Target, a reverse transcriptase sequence from Plakobranchus ocellatus (possibly a single domain of the protein): MYTHTNSSFKSSTDGQTYKITQGPLTCNSNNIIYLITCQKCFKQYVGQTCQTLRSRFYHHRFTIHNDRDTPVAKHFNLIDHNIQHLNIIAIDHLPHSDTISRLNKETFWIHTLKTTEPQGLNMNEQSSFLIHLRQSF

Starting design, a 70-residue minibinder: MKRPMTKKDRDFLYKALKRRVGEGDLSKDEVMEVVEQLLKYDEENFSKEELKKAKKKYDELVKKLEKYLQ

Folding the sequences together gives this model.
């Protein structure tokens, strides 16, 4: 459960450490970027929400319990994995930002922390932002 | 809403929406907010045919998301 004060976070993929500069972050903060780290295998997932971190965690718990076909749910239902391995923290806050700015920041952290498949849990996609492809629409 | 959306912003936003729907990590309110912003751009910049196709794609994404939220 997210409750208080992480001052930094790390990419499991390349070991780089980053400071949380948009704080303080609480469970009541909205418009946040969050980071899931599996405490069993250390793969990571970056997400965003306009709701609270607590609400978003309960949604992930719901998808895991119901074995939904989503990346986080599939991961924590693997053999030798379970929800107790799910660590979740807020890593960025964009108060008063529009939706585009929030999604840009989420994508920035996905790229910076290198959380796409196979090293992480975010879907590899036809995103031209990450690889400059312009064939999707 | 405060700054004008560029074509680069629009394309990025659409791709981000598709990824988020595929990951199942969105609320309906978040999806509808994104769709509204896409439509504001599309209505101003797309032909009638392009706009119709875009609206159909957004409806399909919203329906796909609703399956994850049940």
């Amino acid at each position: 459960m997210y409750t208080h004060t992480n001052s930094s976070f790390k990419s499991s993929t390349d070991g780089q450490t980053y400071k949380i500069t948009q704080g303080p972050l609480t469970c009541n903060s909205n418009n946040i970027i969050y980071l899931i780290t599996c405490q069993k295998c250390f793969k990571q997932y970056v997400g965003q929400t306009c709701q609270t971190l607590r609400s978003r965690f309960y949604h992930h718990r719901f998808t895991i319990h119901n074995d939904r076909d989503t990346p986080v749910a599939k991961h924590f239902n693997l053999i030798d994995h379970n929800i107790q391995h799910l660590n979740i923290i807020a890593i960025d806050h964009l108060p008063h930002s529009d939706t585009i700015s929030r999604l840009n920041k989420e994508t920035f952290w996905i790229h910076t922390l290198k959380t796409t498949e196979p090293q992480g849990l975010n879907m590899n996609e036809q995103s031209s932002f990450l690889i400059h492809l312009r064939q999707s629409f | 809403m405060k700054r004008p959306m560029t074509k680069k912003d629009r394309d990025f936003l659409y791709k981000a929406l598709k990824r988020r729907v595929g990951e199942g990590d969105l609320s309906k309110d978040e999806v509808m907010e994104v769709v509204e912003q896409l439509l504001k751009y599309d209505e101003e910049n797309f032909s009638k045919e392009e706009l119709k196709k875009a609206k159909k794609k957004y409806d399909e994404l919203v329906k796909k998301l609703e399956k994850y939220l049940q």

The binder's first helix lies against the target helix bearing I100, E106 and T107. The loop that follows reaches target strand residues Y34 and Y45 and helical residues R56 and H60. The binder's second helix meets target C50 and T99, and its third touches the target loop around R68. All structures and binding effects described here are computed predictions, not measurements. Each round tests one mutation in the running best, initially the starting design.

## Round 1: M5I

Binder M5, in the N-terminal loop, only grazes target I100. Per the model, M5I probably leaves recognition of the target intact. Isoleucine grazes the same residue, so this peripheral position seems indifferent between the two hydrophobic side chains. The starting design remains the running best.

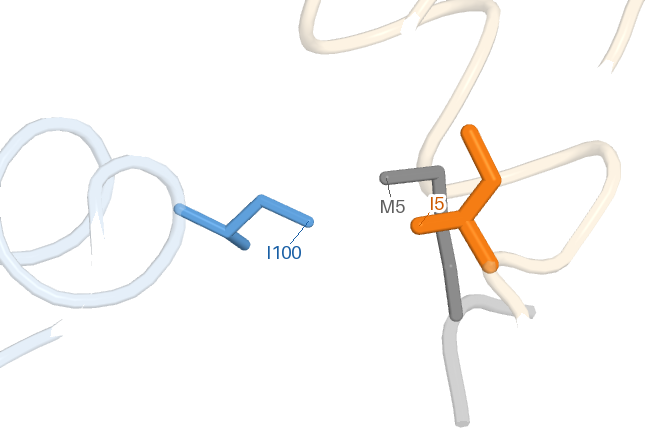
M5I beside target I100, with the old side chain in gray, the new one in orange and target residues in blue. Each close-up shows one of several predicted models, with close polar atoms joined by dashes; the text counts only contacts that most of the models share.

## Round 2: E30V

Binder E30, in helix 2, forms a salt bridge with target R56, hydrogen-bonds to target T49 and the C50 backbone, and packs against C50. Following E30V, the complex is predicted to be far less stable. The variant cannot be placed on the target with confidence. Valine offers neither charge nor side-chain hydrogen bonds, which suggests the loss of a polar anchor. E30 stays.

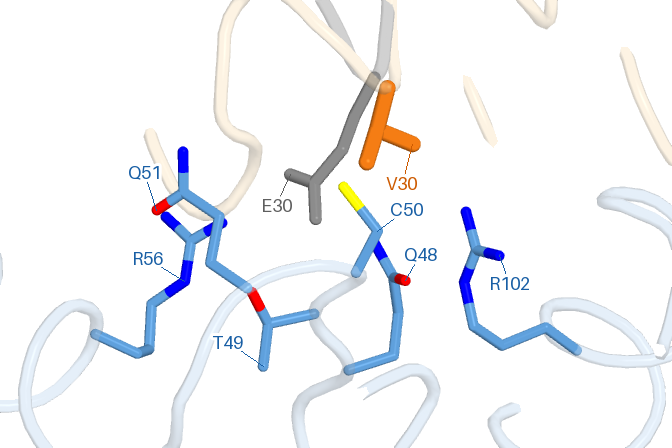
E30V laid onto the earlier design's pose, with target residues including T49, C50 and R56.

## Round 3: G22E

Binder G22, near the end of helix 1, lightly brushes target P71 and M123. Predicted affinity after G22E is essentially unchanged. The glutamate packs against target M123, while binder E23 loses its hydrogen bond to target N122. Gain and loss may cancel, and the mutation is not kept.

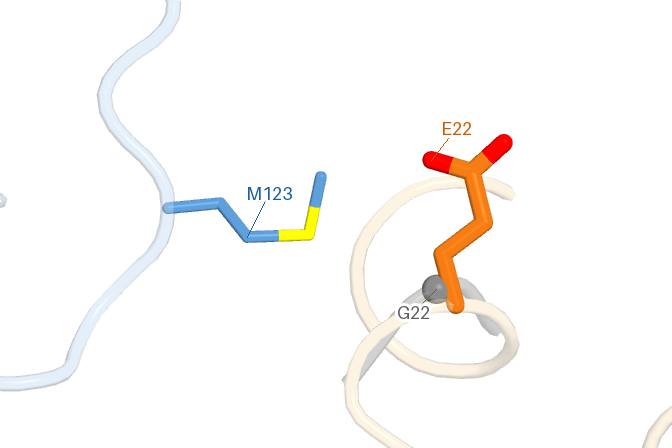
G22E next to target M123.

## Round 4: L13T

Binder L13, in helix 1, rests on target I100. Carrying L13T, the modelled complex appears about as stable as the running best. Threonine still reaches I100, and in a shifted pose binder R19 gains a hydrogen bond to target T107. A smaller, partly polar side chain apparently suffices here, but L13 is retained.

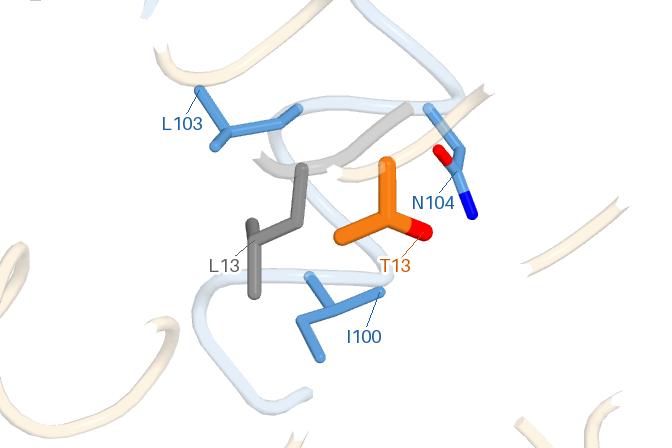
L13T with target I100, L103 and N104.

## Round 5: R20Q

Binder R20, in helix 1, hydrogen-bonds to target Y45 and both packs against and forms a salt bridge with target E106. It seems from the model that R20Q is favorable to binding. Glutamine hydrogen-bonds to target Q48 and E106 and packs against L103. Elsewhere, binder K2, K15 and K18 gain contacts with target F137, Q126 and E125, respectively. A shorter polar side chain may fit this space well enough to outweigh the lost salt bridge. The R20Q variant becomes the running best.

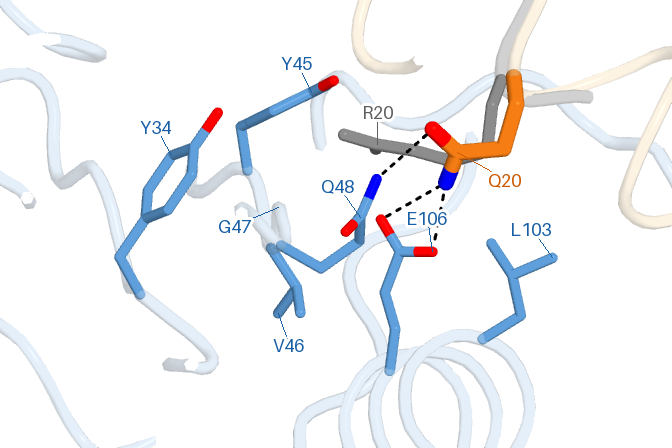
R20Q among target residues including Y45, Q48, L103 and E106.

## Round 6: A16F

Binder A16, in helix 1, makes only glancing contact with target L103. Swapped into the running best, A16F severely impairs predicted binding. The ring does pack against L103, but the pose shifts and binder K2, R3 and M5 leave target F137. There is probably too little room between the helices for an aromatic group. The mutation is discarded.

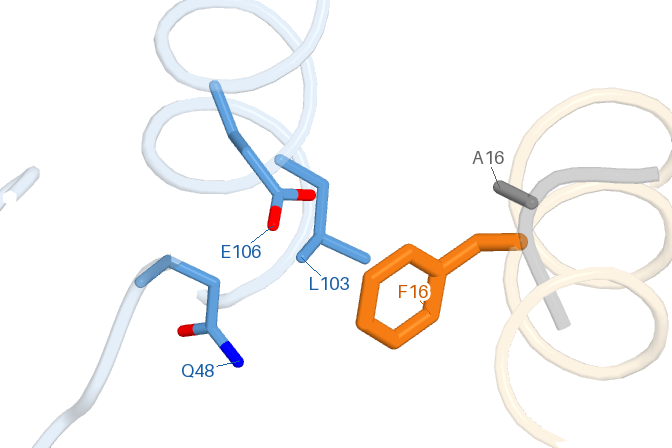
A16F with target Q48, L103 and E106.

## Round 7: Y41Q

Binder Y41, in helix 2, has no persistent contact with the target. Per the model, Y41Q probably impairs recognition. Glutamine just reaches target I100, the pose moves, and binder R3, M5 and D9 lose their packing against target F137. The tyrosine may support the binder's own fold, though the contacts do not establish this. Y41 stays.

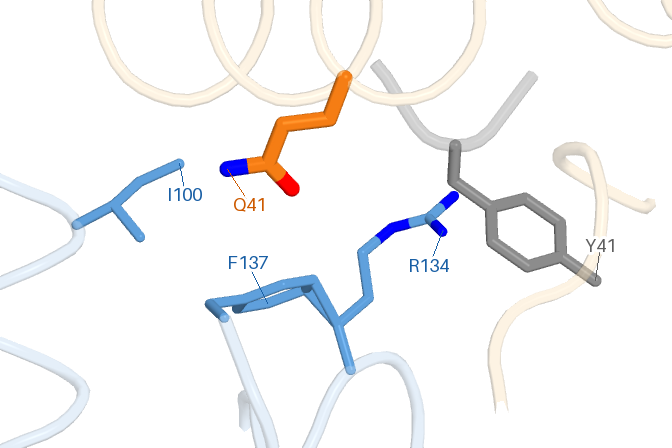
Y41Q, with the old binder laid onto the new pose, near target I100, R134 and F137.

## Round 8: A16I

This mutation returns to binder A16 and its faint contact with target L103. Following A16I, the complex is computed to be much less stable. Isoleucine packs against L103, but binder F12, K15 and K18 lose their contacts with target N104, S127 and E125, respectively. Since both an aromatic and a branched aliphatic replacement fare badly, bulk is the likely problem. Alanine is retained.

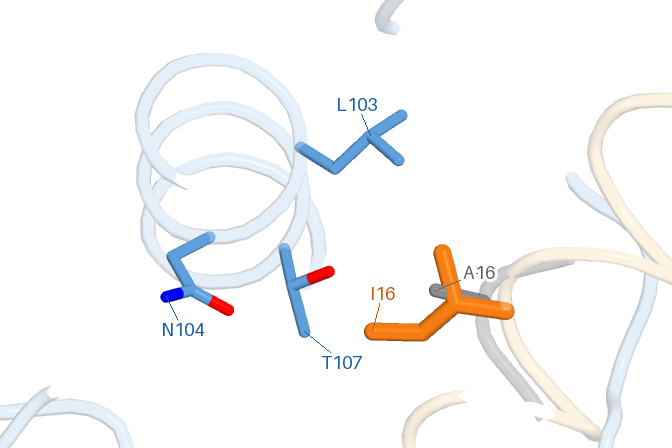
A16I with target L103, N104 and T107.

## Round 9: D42S

Binder D42, in helix 2, makes no lasting contact with the target. Predicted affinity after D42S is reduced. Serine makes none either, yet the pose shifts, separating binder F12 from target L130 and binder K15 from target Q126 and S127. The effect is presumably indirect, and the contacts leave its cause unclear. The running best stands.

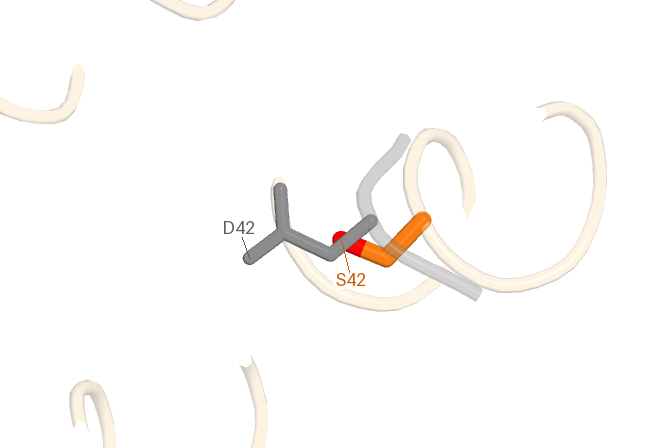
D42S, with no target residue close enough to be drawn.

## Round 10: R3H

Binder R3, in the N-terminal loop, packs against F137, the last residue of the target chain. Carrying R3H, the modelled complex appears less stable than the running best. Histidine finds no steady partner, and binder K2, M5 and D9 also lose F137. Arginine's long, flexible side chain may help hold this segment against the aromatic ring. R3 is kept.

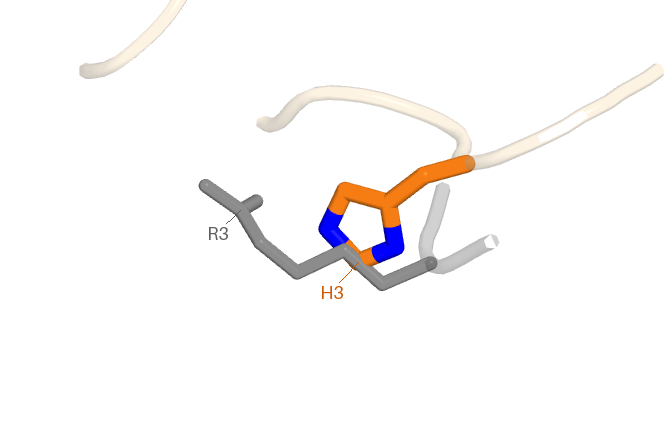
R3H, with the old binder laid onto the new pose and no target residue close enough to be drawn.

## Round 11: R19T

Binder R19, in helix 1, forms a salt bridge with target E106, hydrogen-bonds to T107 and packs against I110 and E125. The model suggests that R19T is highly unfavorable to binding. Threonine manages only a hydrogen bond to target E125, and binder K15 and K18 lose contacts nearby. This acidic patch probably needs the reach and positive charge of arginine. The mutation is dropped.

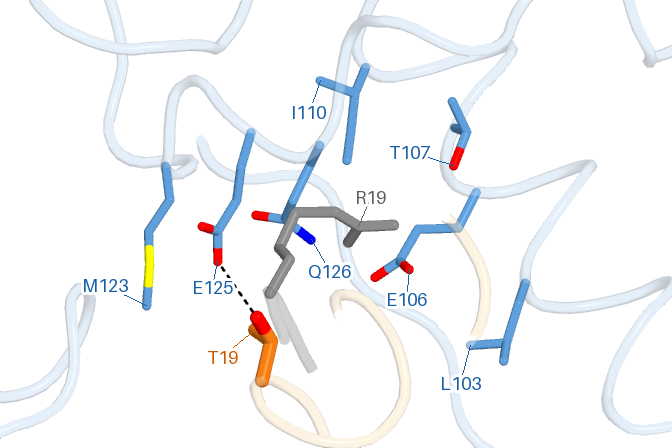
R19T among target residues including E106, T107, I110 and E125.

## Round 12: F12Y

Binder F12, in helix 1, packs against target L103, N104, T107 and L130. Swapped into the running best, F12Y sharply weakens predicted binding. The tyrosine lies against target F129 and L133 instead. Its hydroxyl may be hard to accommodate where phenylalanine sat, since burying a polar group without a partner is costly. F12 stays.

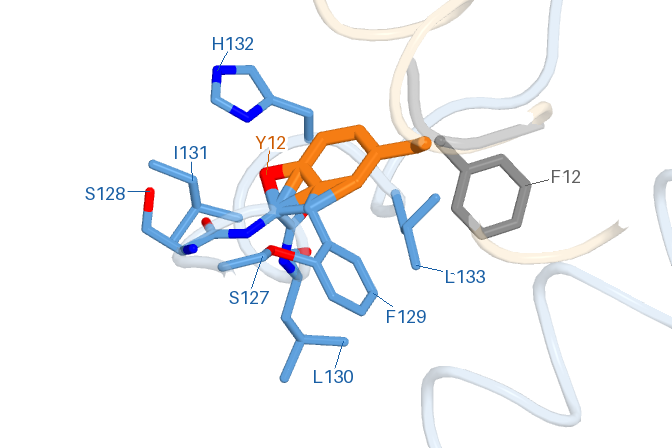
F12Y beside the target stretch from S127 to L133.

## Round 13: E23L

Binder E23, at the end of helix 1, hydrogen-bonds to target Y45, N122 and the M123 backbone. It also packs against target Y45, P71 and M123, and lies near the like-charged E106. Per the model, E23L probably impairs recognition of the target. Leucine keeps only the P71 contact, and binder R19 loses its hydrogen bond to target T107. The carboxylate's hydrogen bonds seem to be worth more than any relief from repulsion, and E23 is retained.

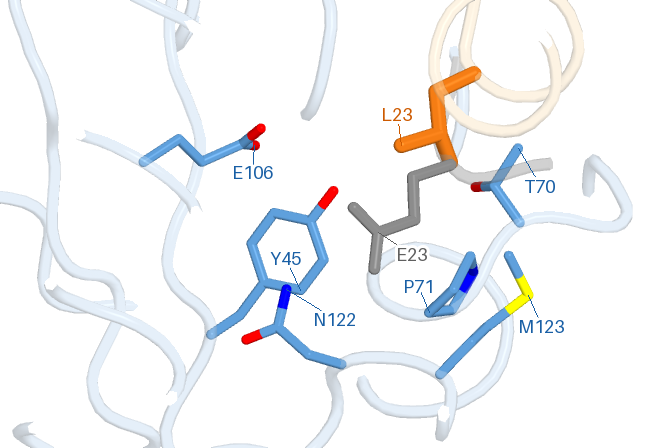
E23L among target residues including Y45, P71, N122 and M123.

## Round 14: K2L

Binder K2, in the N-terminal loop, lies against target F137. Following K2L, the complex is expected to be less stable. Leucine, although hydrophobic, makes no steady target contact, and binder R3, M5 and D9 come away from F137 too. As with R3H, the segment's contacts seem to be lost together, perhaps because they depend on long basic side chains. K2 stays.

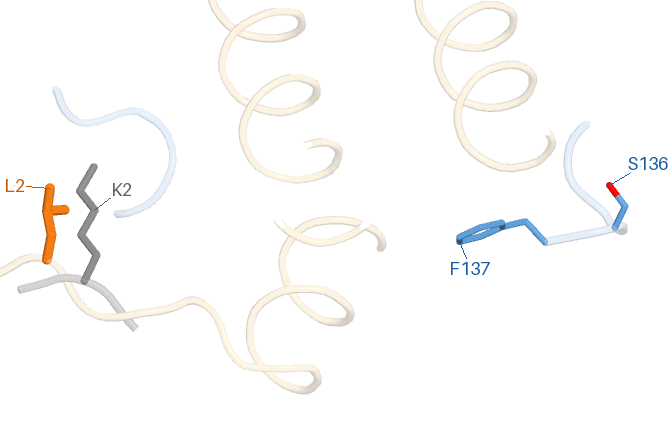
K2L near target S136 and F137.

## Round 15: R19Q

Binder R19 pairs with target E106 and contacts target T107, I110 and E125. Predicted affinity after R19Q is greatly reduced. Glutamine merely packs against target F129, while binder F12, K15 and K18 each lose a contact. It is longer than threonine but likewise neutral, which supports the inference that polarity alone cannot replace arginine here. The running best is unchanged.

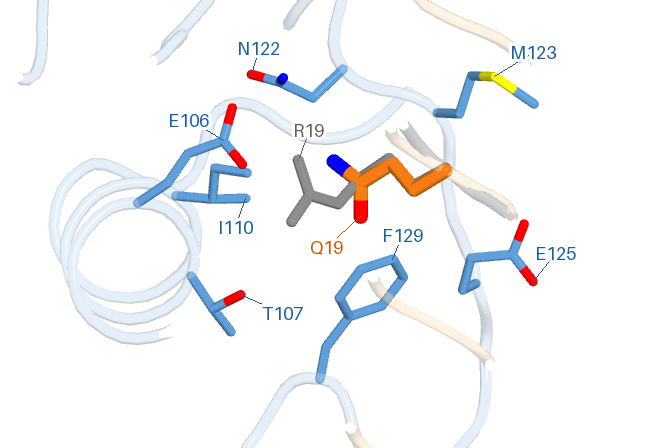
R19Q among target residues including E106, T107, I110 and F129.

## Round 16: D25I

Binder D25, in the loop after helix 1, hydrogen-bonds to target Y45 and, through its backbone, to target Q48. It packs against and forms a salt bridge with target R56, and sits near the acidic target E106. Carrying D25I, the modelled complex appears less stable than the running best. Isoleucine is left with a backbone hydrogen bond to R56. A hydrophobic side chain probably suits this polar site poorly, and D25 is kept.

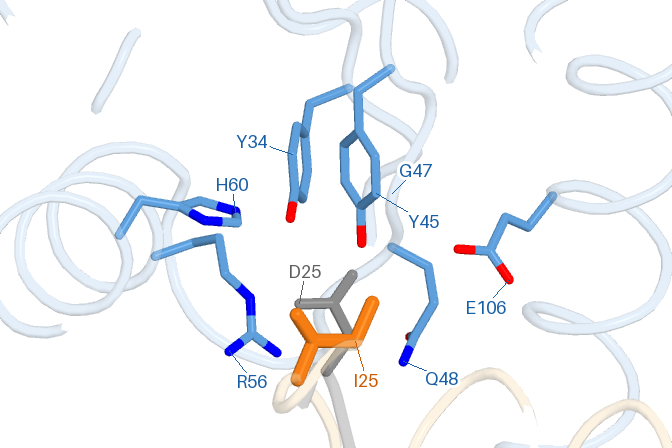
D25I among target residues including Y45, Q48, R56 and E106.

## Round 17: Q20D

Binder Q20, in helix 1, hydrogen-bonds to target Q48 and E106 and packs against L103. It seems from the model that Q20D is strongly favorable to binding. Aspartate keeps the Q48 and L103 contacts, and binder E33 gains packing and a backbone-directed hydrogen bond at target T99. There are apparent costs: D20 lies near the like-charged target E106, binder E33 approaches target D98, and binder D25 loses its salt bridge with target R56. The progression from arginine to glutamine to aspartate suggests that a shorter side chain seats better, although the contacts do not explain so large a gain. The Q20D variant becomes the running best.

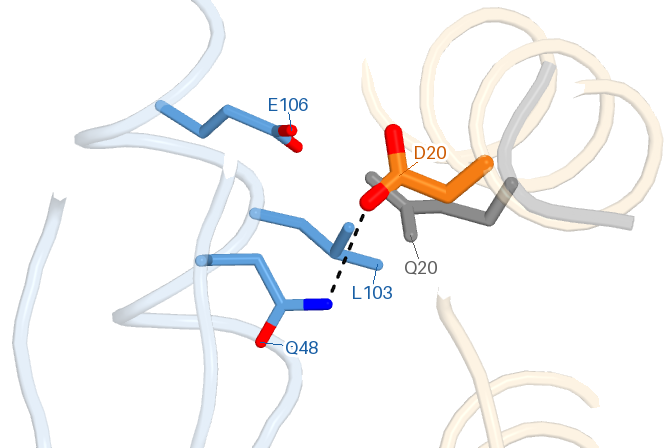
Q20D with target Q48, L103 and E106.

## Round 18: R19I

With D20 beside it, binder R19 still forms a salt bridge with target E106, hydrogen-bonds to T107 and packs against I110. Swapped into the running best, R19I drastically impairs predicted binding. No reliable pose emerges. Like threonine and glutamine, isoleucine lacks arginine's charge and reach, and hydrophobicity apparently does not compensate. R19 is retained.

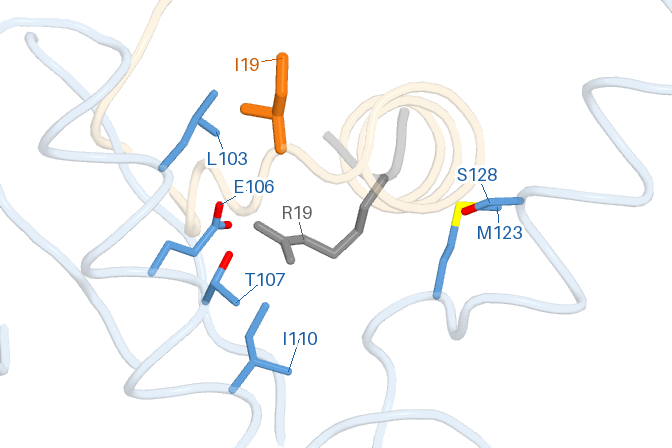
R19I laid onto the earlier design's pose, with target residues including E106, T107 and I110.

## The final design

The best design overall comes from round 17 and differs from the start only by R20D, reached through glutamine. It is predicted to bind far better than the starting design, with a confidently modelled interface.

Final sequence: MKRPMTKKDRDFLYKALKRDVGEGDLSKDEVMEVVEQLLKYDEENFSKEELKKAKKKYDELVKKLEKYLQ

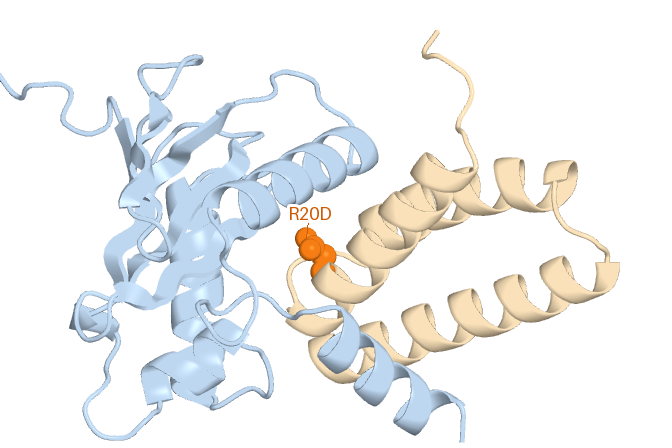
The whole final complex, with the target in pale blue, the binder in pale orange and the side chain that differs from the start as orange spheres.

## What the target wants from a binder

The predictions favor an interface centered on binder helix 1 and the following loop. Binder position 19 calls for arginine, directed at target E106, T107 and I110. Position 20 does best with a short polar side chain that hydrogen-bonds to target Q48 and rests on L103, and aspartate leads the residues tried despite the nearby negative charge. Acidic side chains are also preferred at binder 23, facing target Y45, N122 and M123, and at binder 25, facing target Y45.

Glutamate is favored over valine at binder 30, which in the final model packs against target T99 and pairs with R102. Binder E33, V34 and Q37 extend this contact over target T99 and I100, and binder Y68 reaches target R68 and D69, though none of these binder residues was mutated.

The predictions argue against bulk at binder 16, tyrosine in place of F12, neutral replacements for R19, and hydrophobic replacements for E23, D25 or E30. They also favor keeping binder K2, R3, Y41 and D42, although these lie outside the final design's main contacts. Binder positions 5, 13 and 22 tolerate the substitutions tried, with no predicted gain.